# Fitting a nanobody to a ribosome-associated protein

An exposed β-sheet poses a mixed chemical problem: greasy side chains sit among charged ones, and a binder must compensate for the water it strips from polar groups. Here the site is made mostly of strands, with nearby loops and a helix, on an HPF/RaiA family ribosome-associated protein from Microbulbifer.

Target sequence: MKIQVNTDRTIEGNESLEEHTREILERILKHFTEKITRMEVHLGEKRSADHGDIMETHCMLEVRVAGMQPVAVNDSATTLDQAVTGAARKMESMLESEFGRLGR

Starting nanobody: QVQLQESGGGLVQAGESLRLSCAASGGTSRIYAMGWFRQAPGKEREFVASIHVRFGKTYAMDFVKGRFTISRDNSKNTLYLQMNSLKPEDTAVYYCAAIVGDVFTRSEESFDYWGQGTQVTVSS

Modelled complex:
Amino acid sequence: MKIQVNTDRTIEGNESLEEHTREILERILKHFTEKITRMEVHLGEKRSADHGDIMETHCMLEVRVAGMQPVAVNDSATTLDQAVTGAARKMESMLESEFGRLGR
Amino acid sequence: QVQLQESGGGLVQAGESLRLSCAASGGTSRIYAMGWFRQAPGKEREFVASIHVRFGKTYAMDFVKGRFTISRDNSKNTLYLQMNSLKPEDTAVYYCAAIVGDVFTRSEESFDYWGQGTQVTVSS
Repeated sequence: MKIQVNTDRTIEGNESLEEHTREILERILKHFTEKITRMEVHLGEKRSADHGDIMETHCMLEVRVAGMQPVAVNDSATTLDQAVTGAARKMESMLESEFGRLGR
Repeated sequence: QVQLQESGGGLVQAGESLRLSCAASGGTSRIYAMGWFRQAPGKEREFVASIHVRFGKTYAMDFVKGRFTISRDNSKNTLYLQMNSLKPEDTAVYYCAAIVGDVFTRSEESFDYWGQGTQVTVSS
């Protein structure tokens, strides 16, 4: 399973950030690792729409499973951990639903 | 409410090009992604291409790769579809659509807002 982590100019990217992000994704999506061929993560910061003095991390998580169209989810939170965790949990729910519909 | 208006459709000869536009208004800050679908007479509406607003990641179906290019002007909230090397089988009504929900797939169910459509007709 290949995991690519991308940051935009609003976030200082480094190996520690990338490794931490990989650890969160692998932990939450562990039950799908045999089916997932690739994960692609995009991280950025912006001011909150609701609280203009608060910065939020935006996470877009794309997952590719062989024989399926790519699926993406979005989440935002005040910390990187929460944004990545939130996106990963949305993806987990999505994959559980898709594989349940396909007859497990 | 997000409102989408397509333009740029018309009648062209096979091998020619068209550029479709989709102007978005009303609550556009909530849009995560925009895309194009098409519907030929008697057929179901099918996904063509999409773009993520924040990160610019694009997706396109294999049948249009190399011929169609999706792009967006963030300052104008306008989505484009450049269609080159058009074929008679590209004849359809083309719809602009937008996603404000958290989940993006390539199916119609992911898209929350739709334009009225613009006709593209490609003669042989």

All structures and binding effects here are computed rather than measured. Numbering is sequential along each chain and follows no antibody scheme. Each round makes an edit in a binding loop (CDR) of the running best and compares the two designs.

## 1. What does proline do at position 103?

The binder's Val103, in CDR3, rests against target Met94. The edit is p.Val103Pro.

Result: The predicted effect is negative, so valine stays. No reliable binding pose emerges, perhaps because proline's ring restricts the loop's backbone.

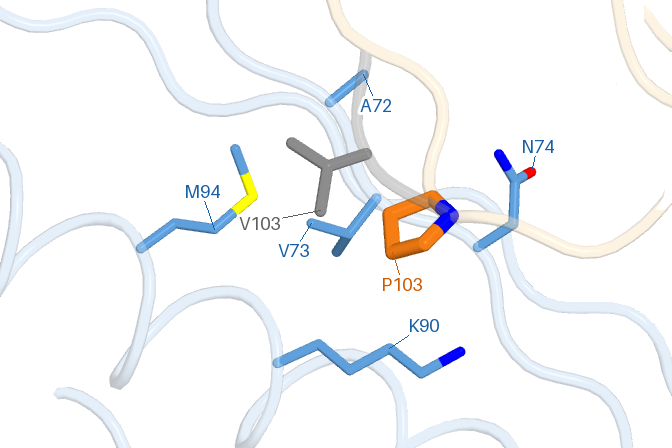
The p.Val103Pro edit, old side chain gray and new orange, with target residues including Lys90 and Met94 in blue. Only one of the repeated predictions is pictured each time, with dashes for its possible hydrogen bonds; the text counts only contacts that most of the models share.

## 2. How does tyrosine fare at position 33?

In CDR1, p.Ala33Tyr enlarges a residue with no consistent target contact.

Result: The edit is expected to help and is carried forward. Tyr33 only grazes target Met60, Ala72 and Asn74, while binder Asp102 gains a backbone hydrogen bond to target Asn74. The ring may work indirectly by bracing CDR3.

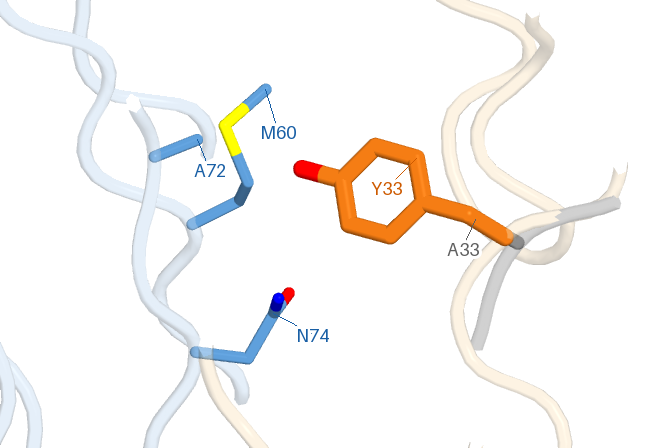
The p.Ala33Tyr edit beside target Met60, Ala72 and Asn74.

## 3. What if position 55 is acidic?

The binder's Phe55, in CDR2, lies across target His42, Leu43, Gly44, His58 and Met60. With p.Phe55Glu, its ring gives way to a carboxylate.

Result: The variant underperforms badly in silico and is dropped. It has no dependable pose, suggesting that this patch needs the ring's broad, nonpolar face.

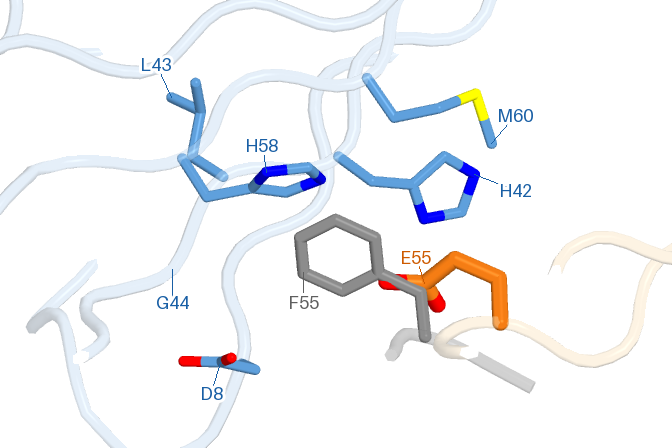
The p.Phe55Glu edit with target His42, Gly44, His58 and Met60.

## 4. What if position 55 is aliphatic?

The edit p.Phe55Ile keeps a hydrophobic residue where the ring covers that same patch.

Result: The predicted effect is strongly negative, and phenylalanine remains. Again no convincing pose appears. Branched isoleucine probably cannot reproduce a flat ring's fit over target Gly44.

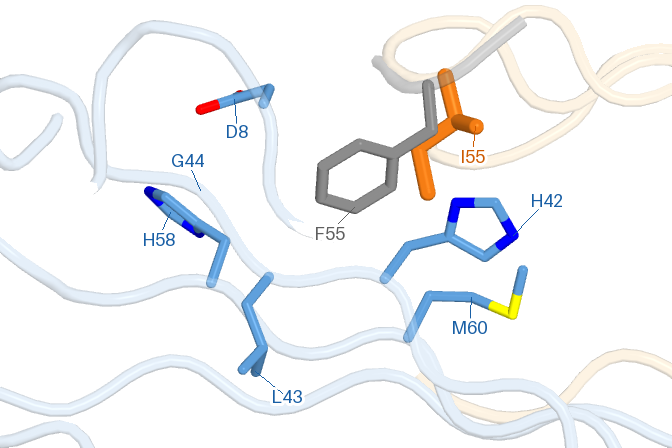
The p.Phe55Ile edit with target His42, Gly44, His58 and Met60.

## 5. What follows a charge reversal at position 54?

In CDR2, Arg54 forms a salt bridge with target Asp8, touches Gly44 and hydrogen-bonds to the Glu45 backbone. The edit is p.Arg54Glu.

Result: This design outperforms in silico and becomes the running best. Glu54 settles against target Lys46 and His58, hydrogen-bonding to the histidine. These partners plausibly outweigh both the lost contacts and the repulsion from nearby target Asp8.

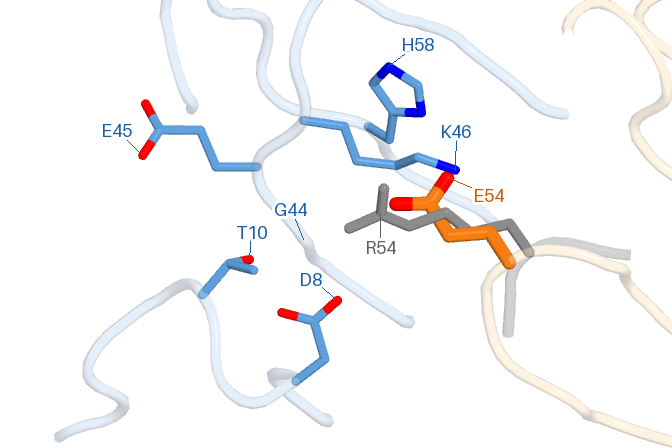
The p.Arg54Glu edit among target Asp8, Glu45, Lys46 and His58.

## 6. How does aspartate fare at position 29?

The edit p.Ser29Asp adds negative charge where CDR1's serine just brushes target Ala49.

Result: The predicted effect is neutral, so serine stays. Asp29 finds no lasting partner and probably faces water.

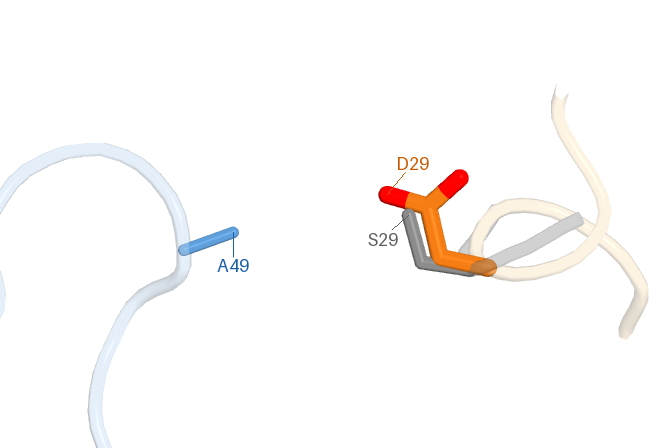
The p.Ser29Asp edit with target Ala49.

## 7. What does a shorter residue do at position 30?

Next door, p.Arg30Ser removes a positive side chain that has no stable target contact.

Result: Predicted binding is essentially unchanged, and arginine is retained. Serine makes no stable contact either, consistent with a position outside the interface.

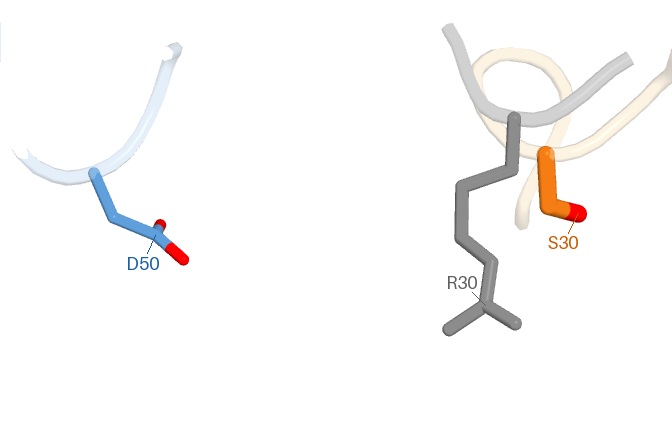
The p.Arg30Ser edit with target Asp50.

## 8. What does a larger ring do at position 104?

In CDR3, Phe104 sits against target Ala72, and their backbones share a hydrogen bond. The edit is p.Phe104Trp.

Result: The predicted effect is strongly positive, and tryptophan joins the running best. It keeps the backbone bond and spreads across target Pro70, Val71 and Ala72. The wider nonpolar contact likely more than repays the loss of binder Tyr59's hydrogen bond to target Gln69.

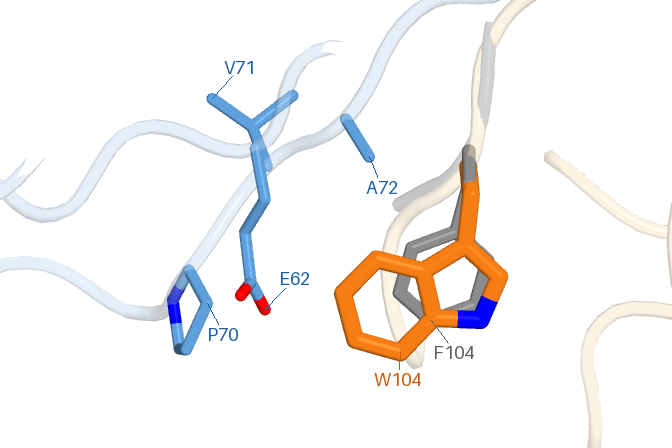
The p.Phe104Trp edit beside target Pro70, Val71 and Ala72.

## 9. What if position 105 is more hydrophobic?

CDR3's Thr105 leans on target Val71. The edit p.Thr105Leu makes it larger and removes its hydroxyl.

Result: Leucine is expected to hurt greatly and is discarded. It still touches target Val71, but binder Tyr59 leaves target Pro70 to contact and hydrogen-bond with Glu62. The extra bulk may shift neighboring residues, though the contacts do not clearly explain so large a loss.

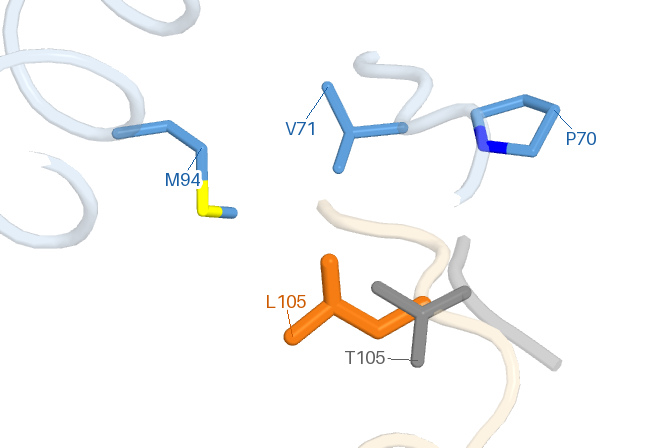
The p.Thr105Leu edit near target Pro70, Val71 and Met94.

## 10. What follows a charge reversal at position 102?

CDR3's Asp102 contacts target Asn74, bonds with it backbone to backbone, and forms a salt bridge with target Lys90. The edit is p.Asp102Arg.

Result: The designs roughly tie in silico, so aspartate stays. Arg102 preserves the backbone pairing and bridges to target Asp75 instead. One salt bridge apparently substitutes for the other.

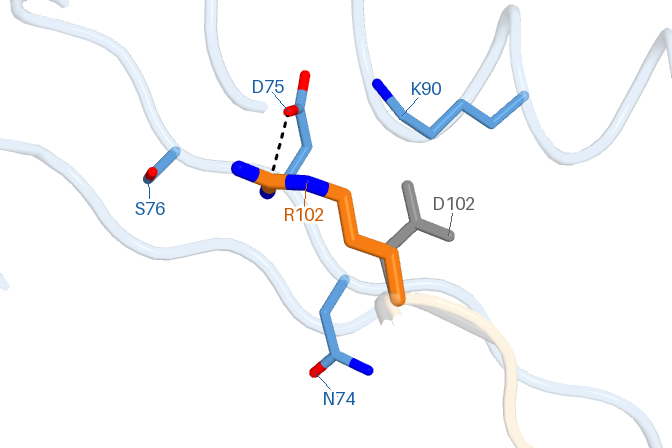
The p.Asp102Arg edit with target Asn74, Asp75 and Lys90.

## 11. What if position 33 returns to alanine?

The binder's Tyr33 still only skims target Met60, Ala72 and Asn74, and p.Tyr33Ala removes its ring.

Result: The reversion underperforms by a wide margin in silico, so tyrosine remains. Ala33 has no persistent target contact, and binder Trp104 loses its contacts with target Pro70 and Val71. This supports the idea that Tyr33 holds CDR3 in place.

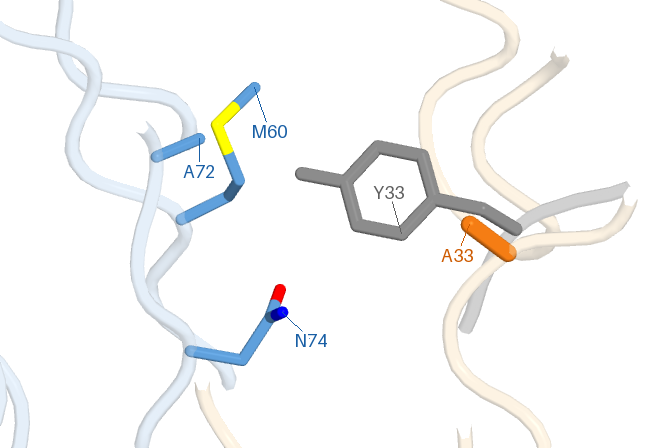
The p.Tyr33Ala edit beside target Met60, Ala72 and Asn74.

## 12. How does arginine compare at position 57?

CDR2's Lys57 forms salt bridges with target Glu40 and Glu62 and lies against Glu40 and Met60, near the like-charged Arg64. The edit p.Lys57Arg preserves its charge.

Result: Little change is predicted, and lysine is kept. Arginine makes the same contacts, so either long, positive side chain seems suitable.

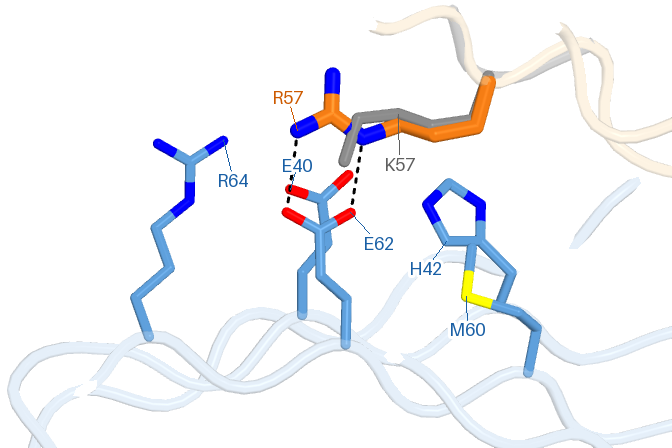
The p.Lys57Arg edit among target Glu40, Met60, Glu62 and Arg64.

## 13. How does serine compare at position 57?

With p.Lys57Ser, a short, neutral residue replaces the lysine bridging target Glu40 and Glu62.

Result: The edit is expected to hurt and is not adopted. Ser57 loses both salt bridges and only lightly meets target His42 and Met60. Reaching the acidic pair appears to matter more than avoiding target Arg64.

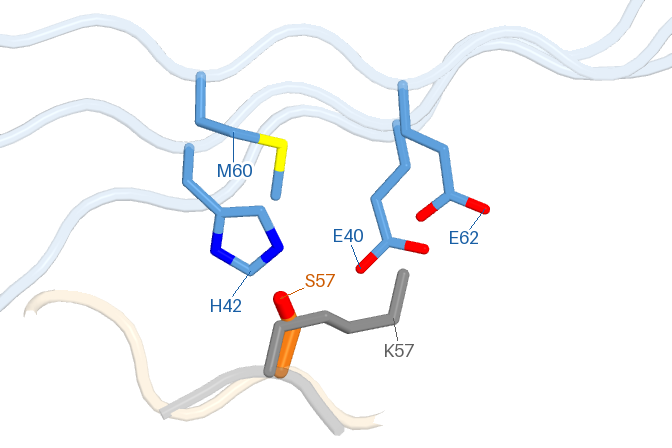
The p.Lys57Ser edit with target Glu40, His42, Met60 and Glu62.

## 14. What does a flexible chain do at position 104?

The binder's Trp104 covers target Pro70, Val71 and Ala72. The edit p.Trp104Met substitutes a slender hydrophobic chain.

Result: Methionine underperforms heavily in silico, leaving tryptophan in place. The backbone bond to target Ala72 survives, but the packing disappears, as does binder Arg106's hydrogen bond to target Gln69. Methionine probably lacks the breadth to cover this surface.

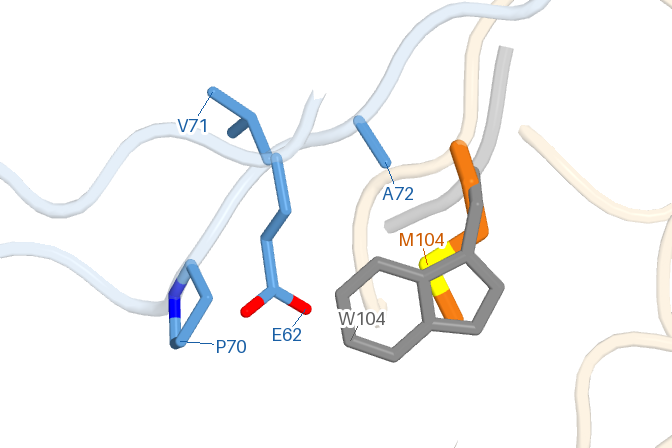
The p.Trp104Met edit beside target Pro70, Val71 and Ala72.

## 15. What does a branched chain do at position 104?

The edit p.Trp104Ile puts a compact hydrophobic residue where the indole ring spans target Pro70 through Ala72.

Result: The predicted effect is sharply negative, so tryptophan stays. Ile104 retains only the packing and backbone bond with target Ala72. Binder Tyr59 and Thr105 also lose contact with target Pro70 and Val71, respectively, suggesting that the large ring helps seat its neighbors.

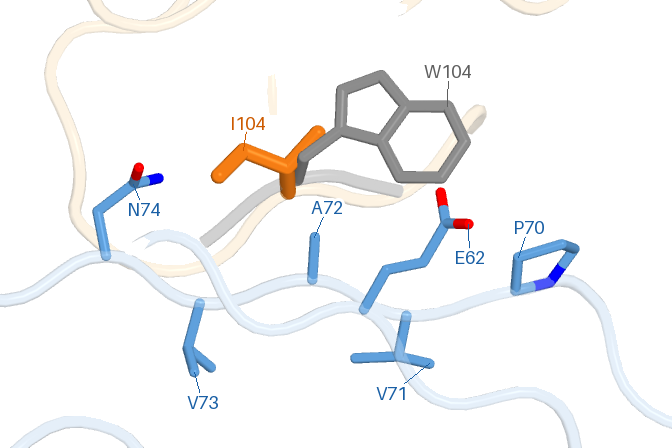
The p.Trp104Ile edit with target Pro70, Val71 and Ala72.

## 16. What if position 55 has no side chain?

The binder's Phe55 now touches target Asp8 as well as His42, Leu43, Gly44, His58 and Met60. The edit is p.Phe55Gly.

Result: Glycine is expected to hurt severely and is rejected. As with glutamate and isoleucine, no trustworthy pose results, which points to the ring as an anchor.

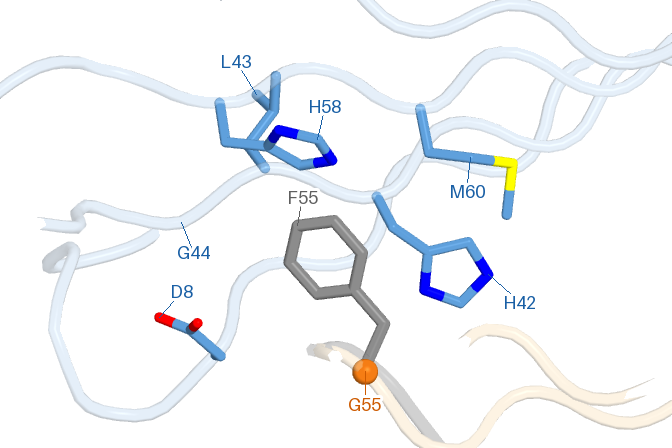
The p.Phe55Gly edit with target Asp8, His42, Gly44, His58 and Met60.

## What this target wants

The overall best design carries p.Ala33Tyr/p.Arg54Glu/p.Phe104Trp. It far outperforms the start in silico, with a confidently predicted interface.

Final nanobody: QVQLQESGGGLVQAGESLRLSCAASGGTSRIYYMGWFRQAPGKEREFVASIHVEFGKTYAMDFVKGRFTISRDNSKNTLYLQMNSLKPEDTAVYYCAAIVGDVWTRSEESFDYWGQGTQVTVSS

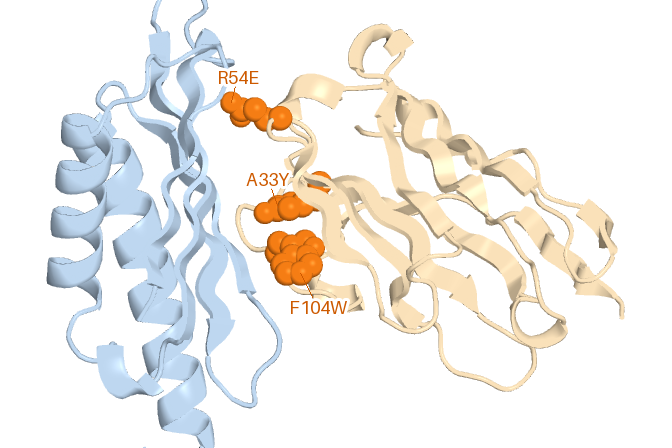
The final complex, target pale blue and binder pale orange, with side chains that differ from the start as orange spheres.

The predictions favor two aromatic anchors on the binder: Phe55 over the target patch around His42, Gly44 and Met60, and Trp104 across target Pro70 to Ala72. Binder Tyr33 appears to support the second anchor, while CDR3's backbone pairs with target Ala72 and Asn74.

Predicted charge preferences are local. Binder position 57 favors lysine or arginine facing target Glu40 and Glu62, while position 54 prefers glutamate to arginine, beside target Lys46 and His58. Position 102 accepts aspartate or arginine, and the edits tried at 29 and 30 make little difference.

The predictions argue against replacing either anchor with a nonaromatic residue, even a hydrophobic one. They also disfavor trimming binder Tyr33 or Lys57, putting proline at 103, and swapping Thr105 for leucine.